# Side-chain swaps in a minibinder against dTDP-4-dehydrorhamnose 3,5-epimerase

The target is dTDP-4-dehydrorhamnose 3,5-epimerase from Pseudomonadota.

Target sequence: MRFQATRLQDVKLITLEPVIDERGYFARTFCVHEFAAAGLATAFVQGSVSRTLQAGTLRGMHFQRAPHEEVKLIRCLAGAIYDVLIDIRSTSPTYMQWEAYRLSAGDGLQLYVPHGFAHGFQVLAPETEVSYLMTEFYSAGASDGIRYDDPAFNISWPLPVTEISAKDVGWPDFSGKAPVTR

Starting binder sequence: GRTHWLQLILDPLDKPNEYDLTITYFDPDTKKKREVKLKIKAKATPLPSNPKNPGPNDEVEVTLTFTDNGKTFPIPSTLYQGASALVRATD

Here is the predicted structure of the unmutated complex.
Amino acid sequence: MRFQATRLQDVKLITLEPVIDERGYFARTFCVHEFAAAGLATAFVQGSVSRTLQAGTLRGMHFQRAPHEEVKLIRCLAGAIYDVLIDIRSTSPTYMQWEAYRLSAGDGLQLYVPHGFAHGFQVLAPETEVSYLMTEFYSAGASDGIRYDDPAFNISWPLPVTEISAKDVGWPDFSGKAPVTR
Amino acid sequence: GRTHWLQLILDPLDKPNEYDLTITYFDPDTKKKREVKLKIKAKATPLPSNPKNPGPNDEVEVTLTFTDNGKTFPIPSTLYQGASALVRATD
């Protein structure tokens, strides 16, 4: 796998390295040795899949509070997503910055989401499927979020929002301090 | 024509808008993996969501016709700089 830095501190865009033959391809999506050599987390303990029927559906922005922070490994299995990360680590050089990553089925890309990021995505195609690996179990008591339209970030979404859960539309305004300009 | 899986890897060079493009595919006639390296010029497009913060992983629109061993592959793609894509193409 190739591991590339992004504009967000500690975020990685991961490229698969397939073995290609007459049948198609075979590609490793996770390897403890490769992740450890890249300085990434290796103890993924939970995996999940979401399937979303309607384009424009928005899921997020989600994180778990300390001590239940999670690292995520994200891959699009069918359709496409506009995946958004927000750095909410108050000591990070990229604190309160956000970036989007387009992930599509068969593109050979994965997104590594470090601890202390809020994560969400808008679905860009019908019947989109997303795979998640996490380093932490779901903890309802630590589950928290940032609203997709929070004025602290002014995230630009590529489509009108067509579906969003009551929980996700109801997140309060972000109460963190603005970044210190130097 | 036959269907192929192509891996495309786009690496930025020192000069602006210049890239190394590495294309890897399986040739069913020779039964061997092929790797072809090209130098291309393309204009990076910042991600639409964050045009004020250009970076090493900005998207590049690359529309190319790839010819190898007398076969031609039309490959419309949008690629991240320094990343790759798997593309299904018909020769």

All structures and outcomes here are computed predictions, and none has been tested by experiment.

1. Problem: How does Y25K, in the binder's strand 2, compare with the starting design, the first reference? Solution: It ranks worse and is dropped. Binder Y25 has no stable contact with the target, yet with lysine there the binder cannot be placed with confidence. The contacts do not explain this, though the aromatic ring may support the binder's own fold.

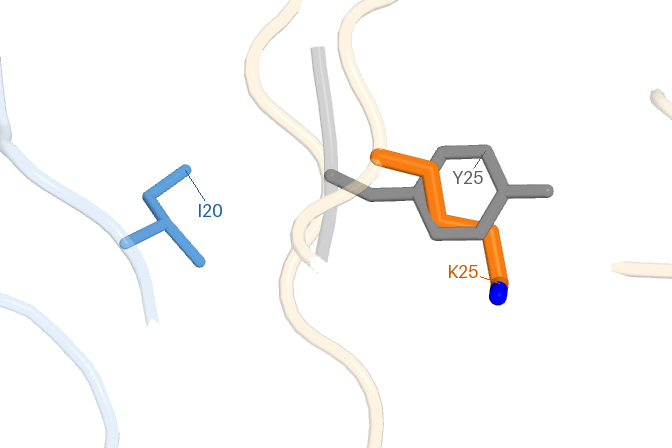
Y25K near target I20, overlaid on the reference pose, with the old side chain gray, the new one orange and target residues blue. Dashes in these pictures mark polar contacts in a single prediction; some don't hold up in repeat predictions, and the text doesn't count them.

2. Problem: What does S84G do in the binder's strand 8? Solution: It ranks far better and becomes the reference. Glycine keeps the backbone hydrogen bond that serine makes to target T15. Elsewhere, binder W5, L47 and P48 gain packing against target I20, Y101 and W98, respectively, while binder N53 and D58 lose their bonds to target R7. Removing the side chain plausibly lets the strand sit closer to the target.

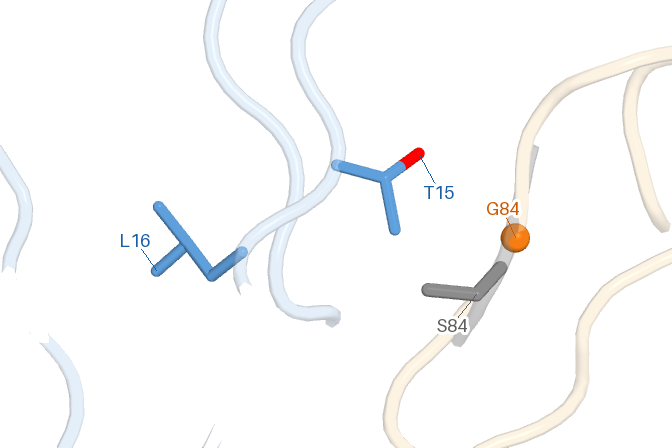
S84G with target T15 and L16.

3. Problem: How does the binder fare with S49Y in a loop and Y80F in strand 7? Solution: The pair is strongly disfavored by the calculation and is discarded. Binder S49 hydrogen-bonds to target R7, E99 and the W98 backbone, whereas Y49 only rests against R7 and E99. Binder Y80 lies against target L13, Y101 and L109 and bonds to the R102 backbone, but F80 holds no lasting contact. This round cannot divide the blame between the swaps.

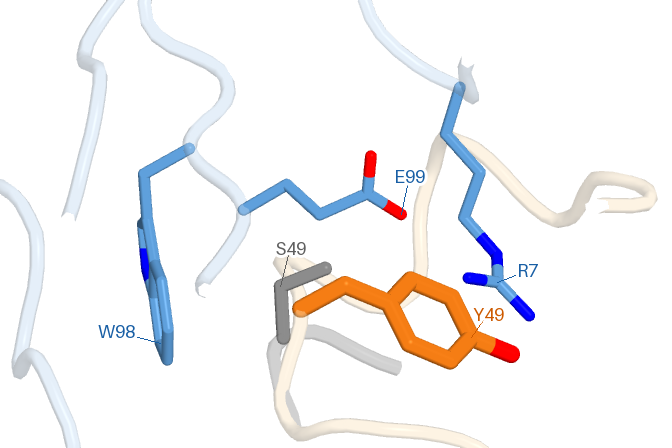
S49Y with target R7, W98 and E99.

4. Problem: What follows from Y80I alone, in the binder's strand 7? Solution: The variant is a better predicted binder and is the new reference. Like phenylalanine, isoleucine gives up the tyrosine's contacts, so these appear dispensable. Binder P48 gains packing and a backbone-to-backbone hydrogen bond with target A100, while binder Q7 and S49 lose bonds to the backbones of target L16 and W98. Any benefit from isoleucine seems indirect, perhaps through a shift in how the binder sits.

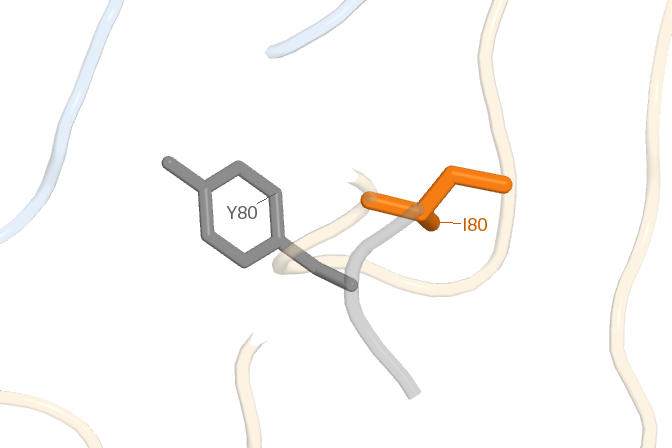
Y80I, with the old binder overlaid on the new pose and no target residue near enough to draw.

5. Problem: What is the effect of the binder loop swap L47Y? Solution: It is predicted to diminish binding sharply, so leucine stays. L47 nestles against target E99 and Y101. Tyrosine keeps Y101 and reaches target Y82, A100 and R102, but binder S49 and N53 lose contacts with target R7. The larger ring may push the loop out of position, outweighing the surface it adds.

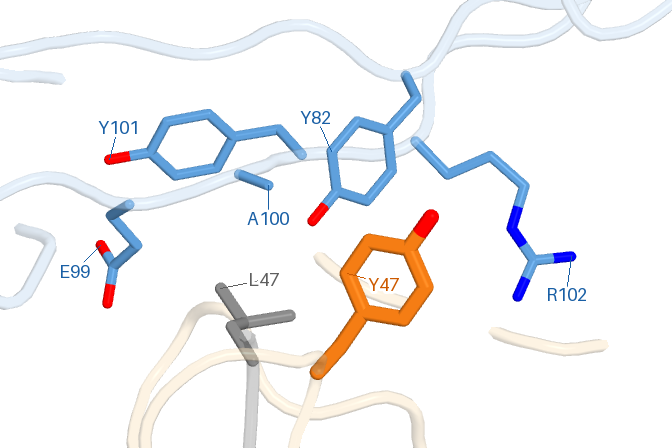
L47Y with target Y82, E99, A100, Y101 and R102.

6. Problem: Where does the binder rank with L6H in strand 1 and P51N in the loop? Solution: It ranks better, and both swaps join the reference. Binder position 6 only grazes target I20, before and after. P51 leans on target Q97, and N51 keeps that contact while adding a hydrogen bond to Q97 and a backbone bond to target R7. Binder Q7 and S49 also regain their bonds to the target backbone, although S49 lets go of R7. The polar asparagine looks the likelier contributor, but neither swap is tested alone.

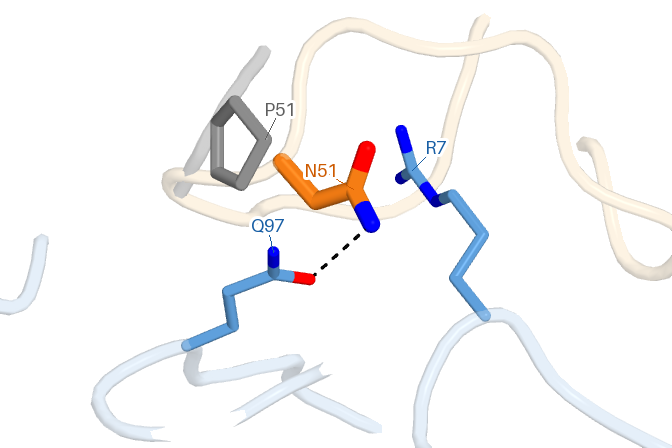
P51N with target R7 and Q97.

7. Problem: What happens with K31D in the binder's strand 3 and S49V in its loop? Solution: The result is a far poorer predicted binder, and the reference stands. K31 forms a salt bridge with target E22, where aspartate instead sets like charges side by side. V49 touches target R7 and E99 but has no hydroxyl to bond to the target's W98 backbone. Either change could account for the drop.

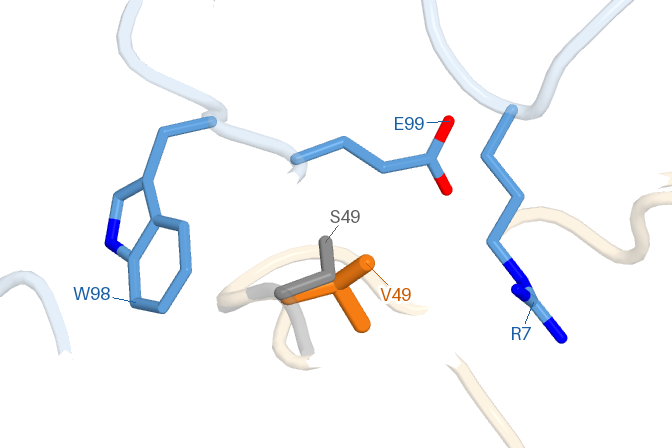
S49V with target R7, W98 and E99.

8. Problem: How do G55Q in the binder's loop and A85E in strand 8 fare together? Solution: They rank far worse, and neither is kept. Q55 presses against target R7, which glycine only brushes, and binder L47 and S49 lose hydrogen bonds to target R7 and W98. E85, like alanine, hardly meets target D107, but it brings a negative charge toward that acid. Loop distortion and repulsion are both possible causes.

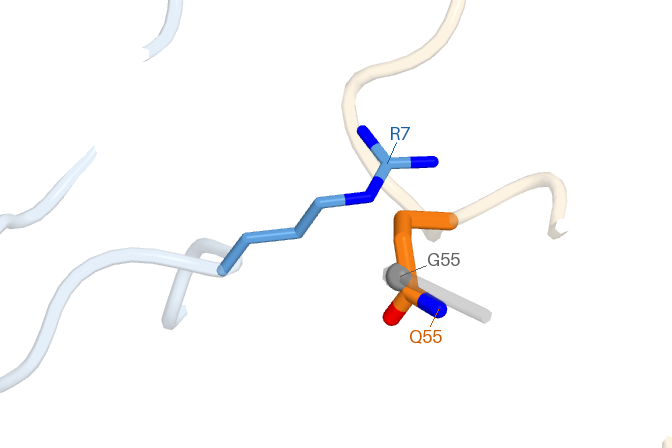
G55Q with target R7.

9. Problem: What does the calculation make of Q7E in the binder's strand 1? Solution: It is strongly disfavored, and glutamine remains. Q7 hydrogen-bonds to the backbone of target L16 and lies against P18, whereas the variant has no reliable placement. Glutamate is similar in shape but is charged and lacks the amide's hydrogen-bond donor, which this site probably needs.

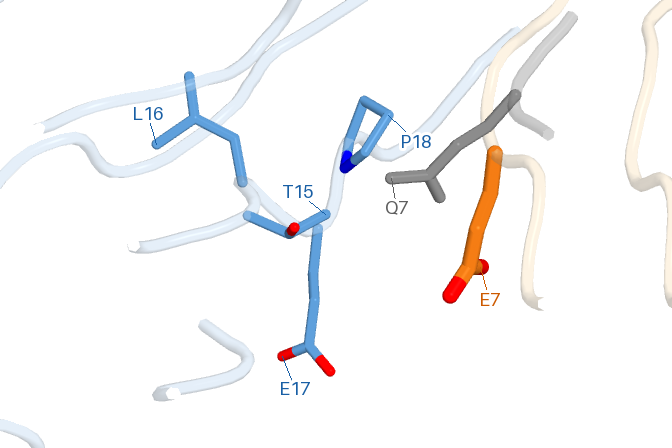
Q7E overlaid on the reference pose, with target T15, L16, E17 and P18.

10. Problem: What comes of pairing N57L in the binder's loop with G84S in strand 8? Solution: The pair ranks worse and is set aside. Leucine trades the asparagine's contact with target T6 for target Q4 and L13. S84 only skims target T15, L16 and L109, without the glycine's backbone bond to T15, and binder D11 and G82 lose their links to target R2. Round 2 casts suspicion on serine, but this round does not isolate it.

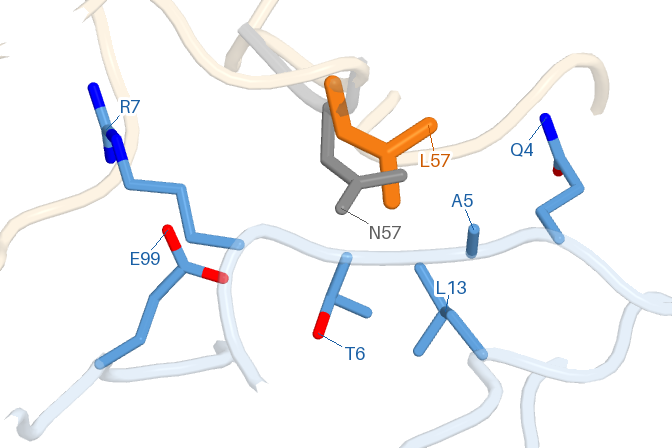
N57L with target Q4, A5, T6, R7, L13 and E99.

11. Problem: How does the binder loop swap P48R compare with the reference? Solution: It ranks about the same, and proline is retained. Both residues lie against target Y82 and W98 and pair backbone to backbone with target A100. Arginine exchanges packing at A100 for target P158. The shared contacts may matter more here than the identity of the side chain.

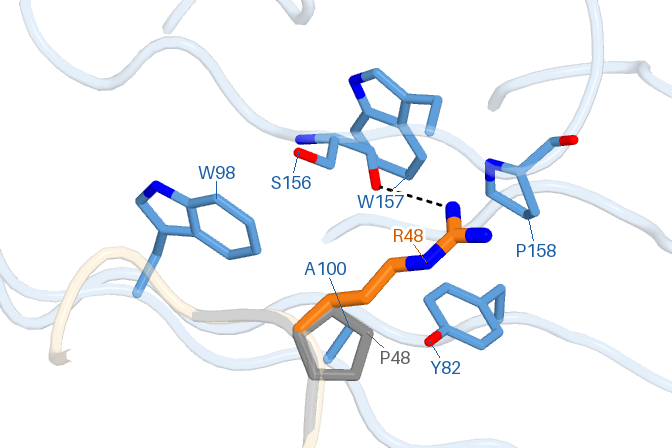
P48R with target Y82, W98, A100, S156, W157 and P158.

12. Problem: What does G84T do in the binder's strand 8? Solution: It is predicted to diminish binding greatly and is not adopted. Threonine contacts target R2 and T15, with a side-chain hydrogen bond to T15 replacing the backbone one. Binder G82 and L86 lose backbone bonds to target R2 and D107, and binder D11 loses its salt bridge. The branched side chain seems to wedge the strand away from the target.

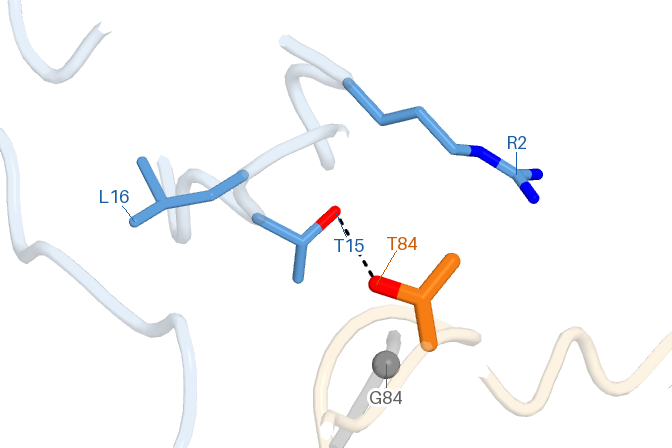
G84T with target R2, T15 and L16.

13. Problem: How does the binder respond to L86Q, also in strand 8? Solution: It ranks far worse, leaving the reference unchanged. L86 fits against target Y25 and D107 and shares a backbone hydrogen bond with D107. With glutamine the predicted pose is uncertain. A polar amide is presumably a poor substitute for leucine beside an aromatic ring.

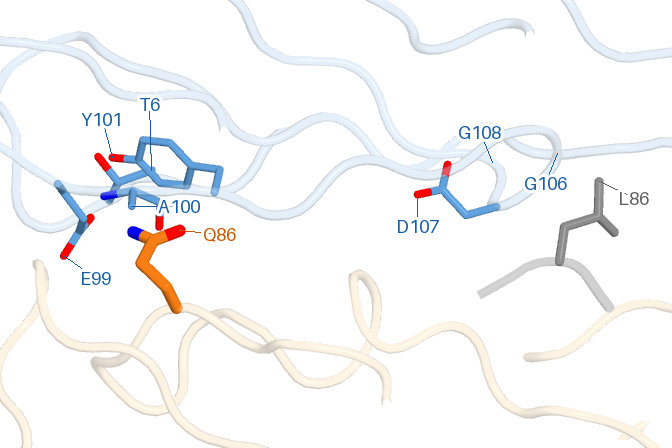
L86Q overlaid on the reference pose, with target T6, E99, A100, Y101, G106, D107 and G108.

14. Problem: What results from L47Y in the binder's loop plus A83L in strand 8? Solution: This is a far poorer predicted binder, and both swaps are dropped. In the reference, L47 touches target E99 and Y101, and the backbones of L47 and A83 bond to target R7 and Q4, respectively. The variant yields no trustworthy pose. Since L47Y alone ranks far worse in round 5, little can be concluded about A83L.

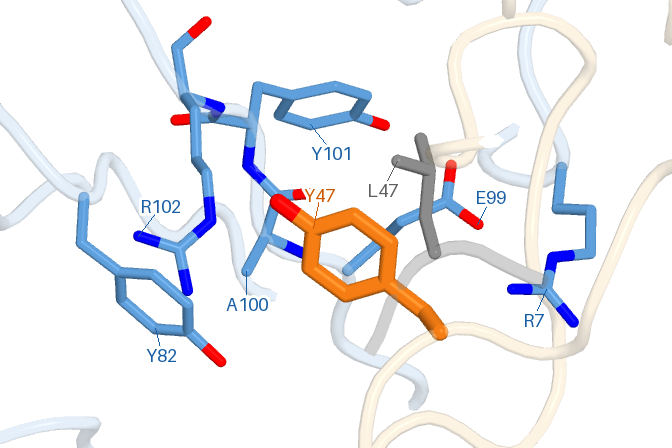
L47Y overlaid on the reference pose, with target R7, Y82, E99, A100, Y101 and R102.

15. Problem: Where does D11G, in the binder's strand 1, rank? Solution: It is heavily disfavored by the calculation, so aspartate stays. D11 forms a salt bridge with target R2, and the glycine variant cannot be positioned reliably. Losing the charge pair is a likely cause, though glycine may also loosen the strand.

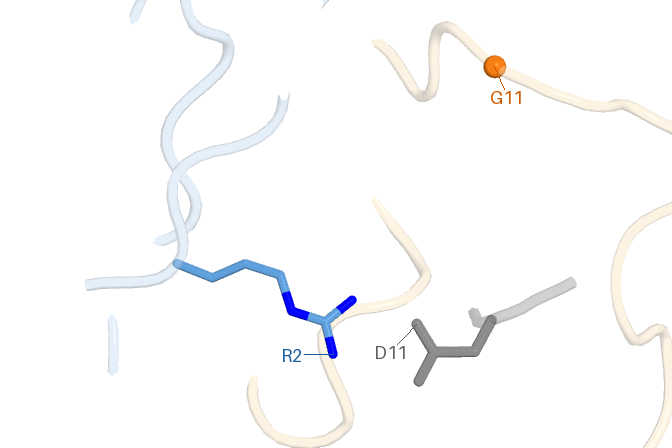
D11G overlaid on the reference pose, with target R2.

16. Problem: What is the effect of G84S by itself in the binder's strand 8? Solution: It ranks worse, and glycine is kept. Serine sits against target T15 without the backbone hydrogen bond, and binder G82 loses its backbone bond to target R2. Together with rounds 2 and 12, this suggests that even a small side chain crowds the site.

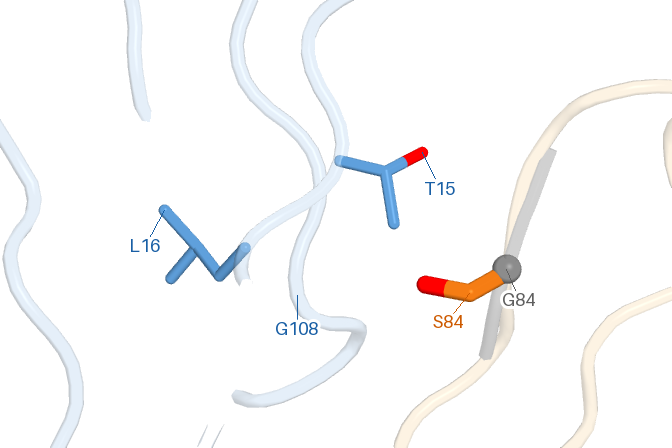
G84S with target T15, L16 and G108.

17. Problem: How does S49F fare in the binder's loop? Solution: It is predicted to diminish binding, and the reference holds. The ring lies against target R7 and E99 but cannot hydrogen-bond to the W98 backbone, and binder L47 and N51 lose their backbone bonds to R7. A small polar residue appears to suit this position, consistent with rounds 3 and 7.

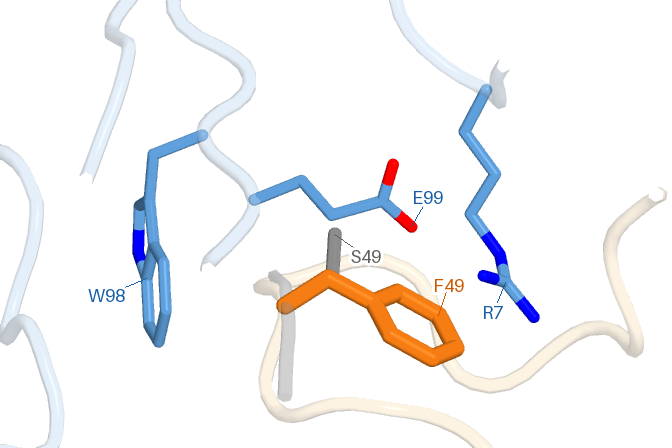
S49F with target R7, W98 and E99.

The best design is the reference from round 6. It carries L6H, P51N, Y80I and S84G, ranks far better than the start, and has a confidently predicted interface.

Final binder sequence: GRTHWHQLILDPLDKPNEYDLTITYFDPDTKKKREVKLKIKAKATPLPSNNKNPGPNDEVEVTLTFTDNGKTFPIPSTLIQGAGALVRATD

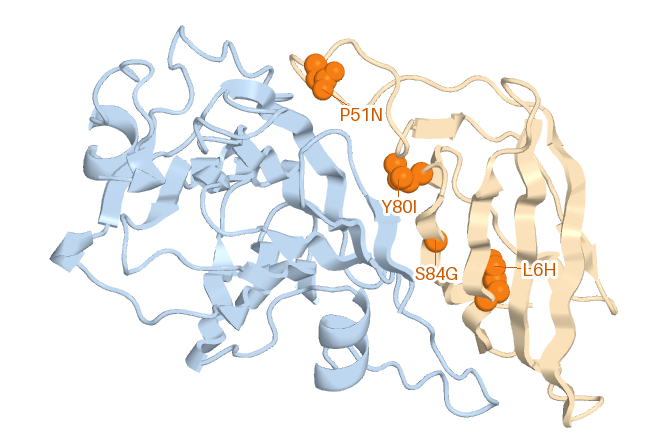
The whole final complex, with the target pale blue, the binder pale orange and side chains that differ from the start as orange spheres.

The predictions favor a binder whose strand 8 lies close enough for backbone hydrogen bonds to target R2, Q4, T15 and D107, with glycine at 84 and a hydrophobic leucine at 86. In strand 1, they favor a neutral amide at 7 for the target's L16 backbone and an acid at 11 for target R2. Binder W5 and F26 cover the target loop from I20 to Y25, and binder K31 and E59 pair with target E22 and R102, although none of these binder positions is varied alone.

Along the target strand from Q97 to Y101, the favored binder loop has leucine at 47, a small polar serine at 49 and, less certainly, asparagine at 51. Position 48 accepts proline or arginine, and isoleucine outranks tyrosine at 80 despite making no stable contact. The predictions argue against side chains at 84, aromatic rings at 47 or 49, an acid at 7, glycine at 11 and a polar amide at 86. Against this target, added side-chain contact tends to rank worse when it comes at the cost of backbone hydrogen bonds.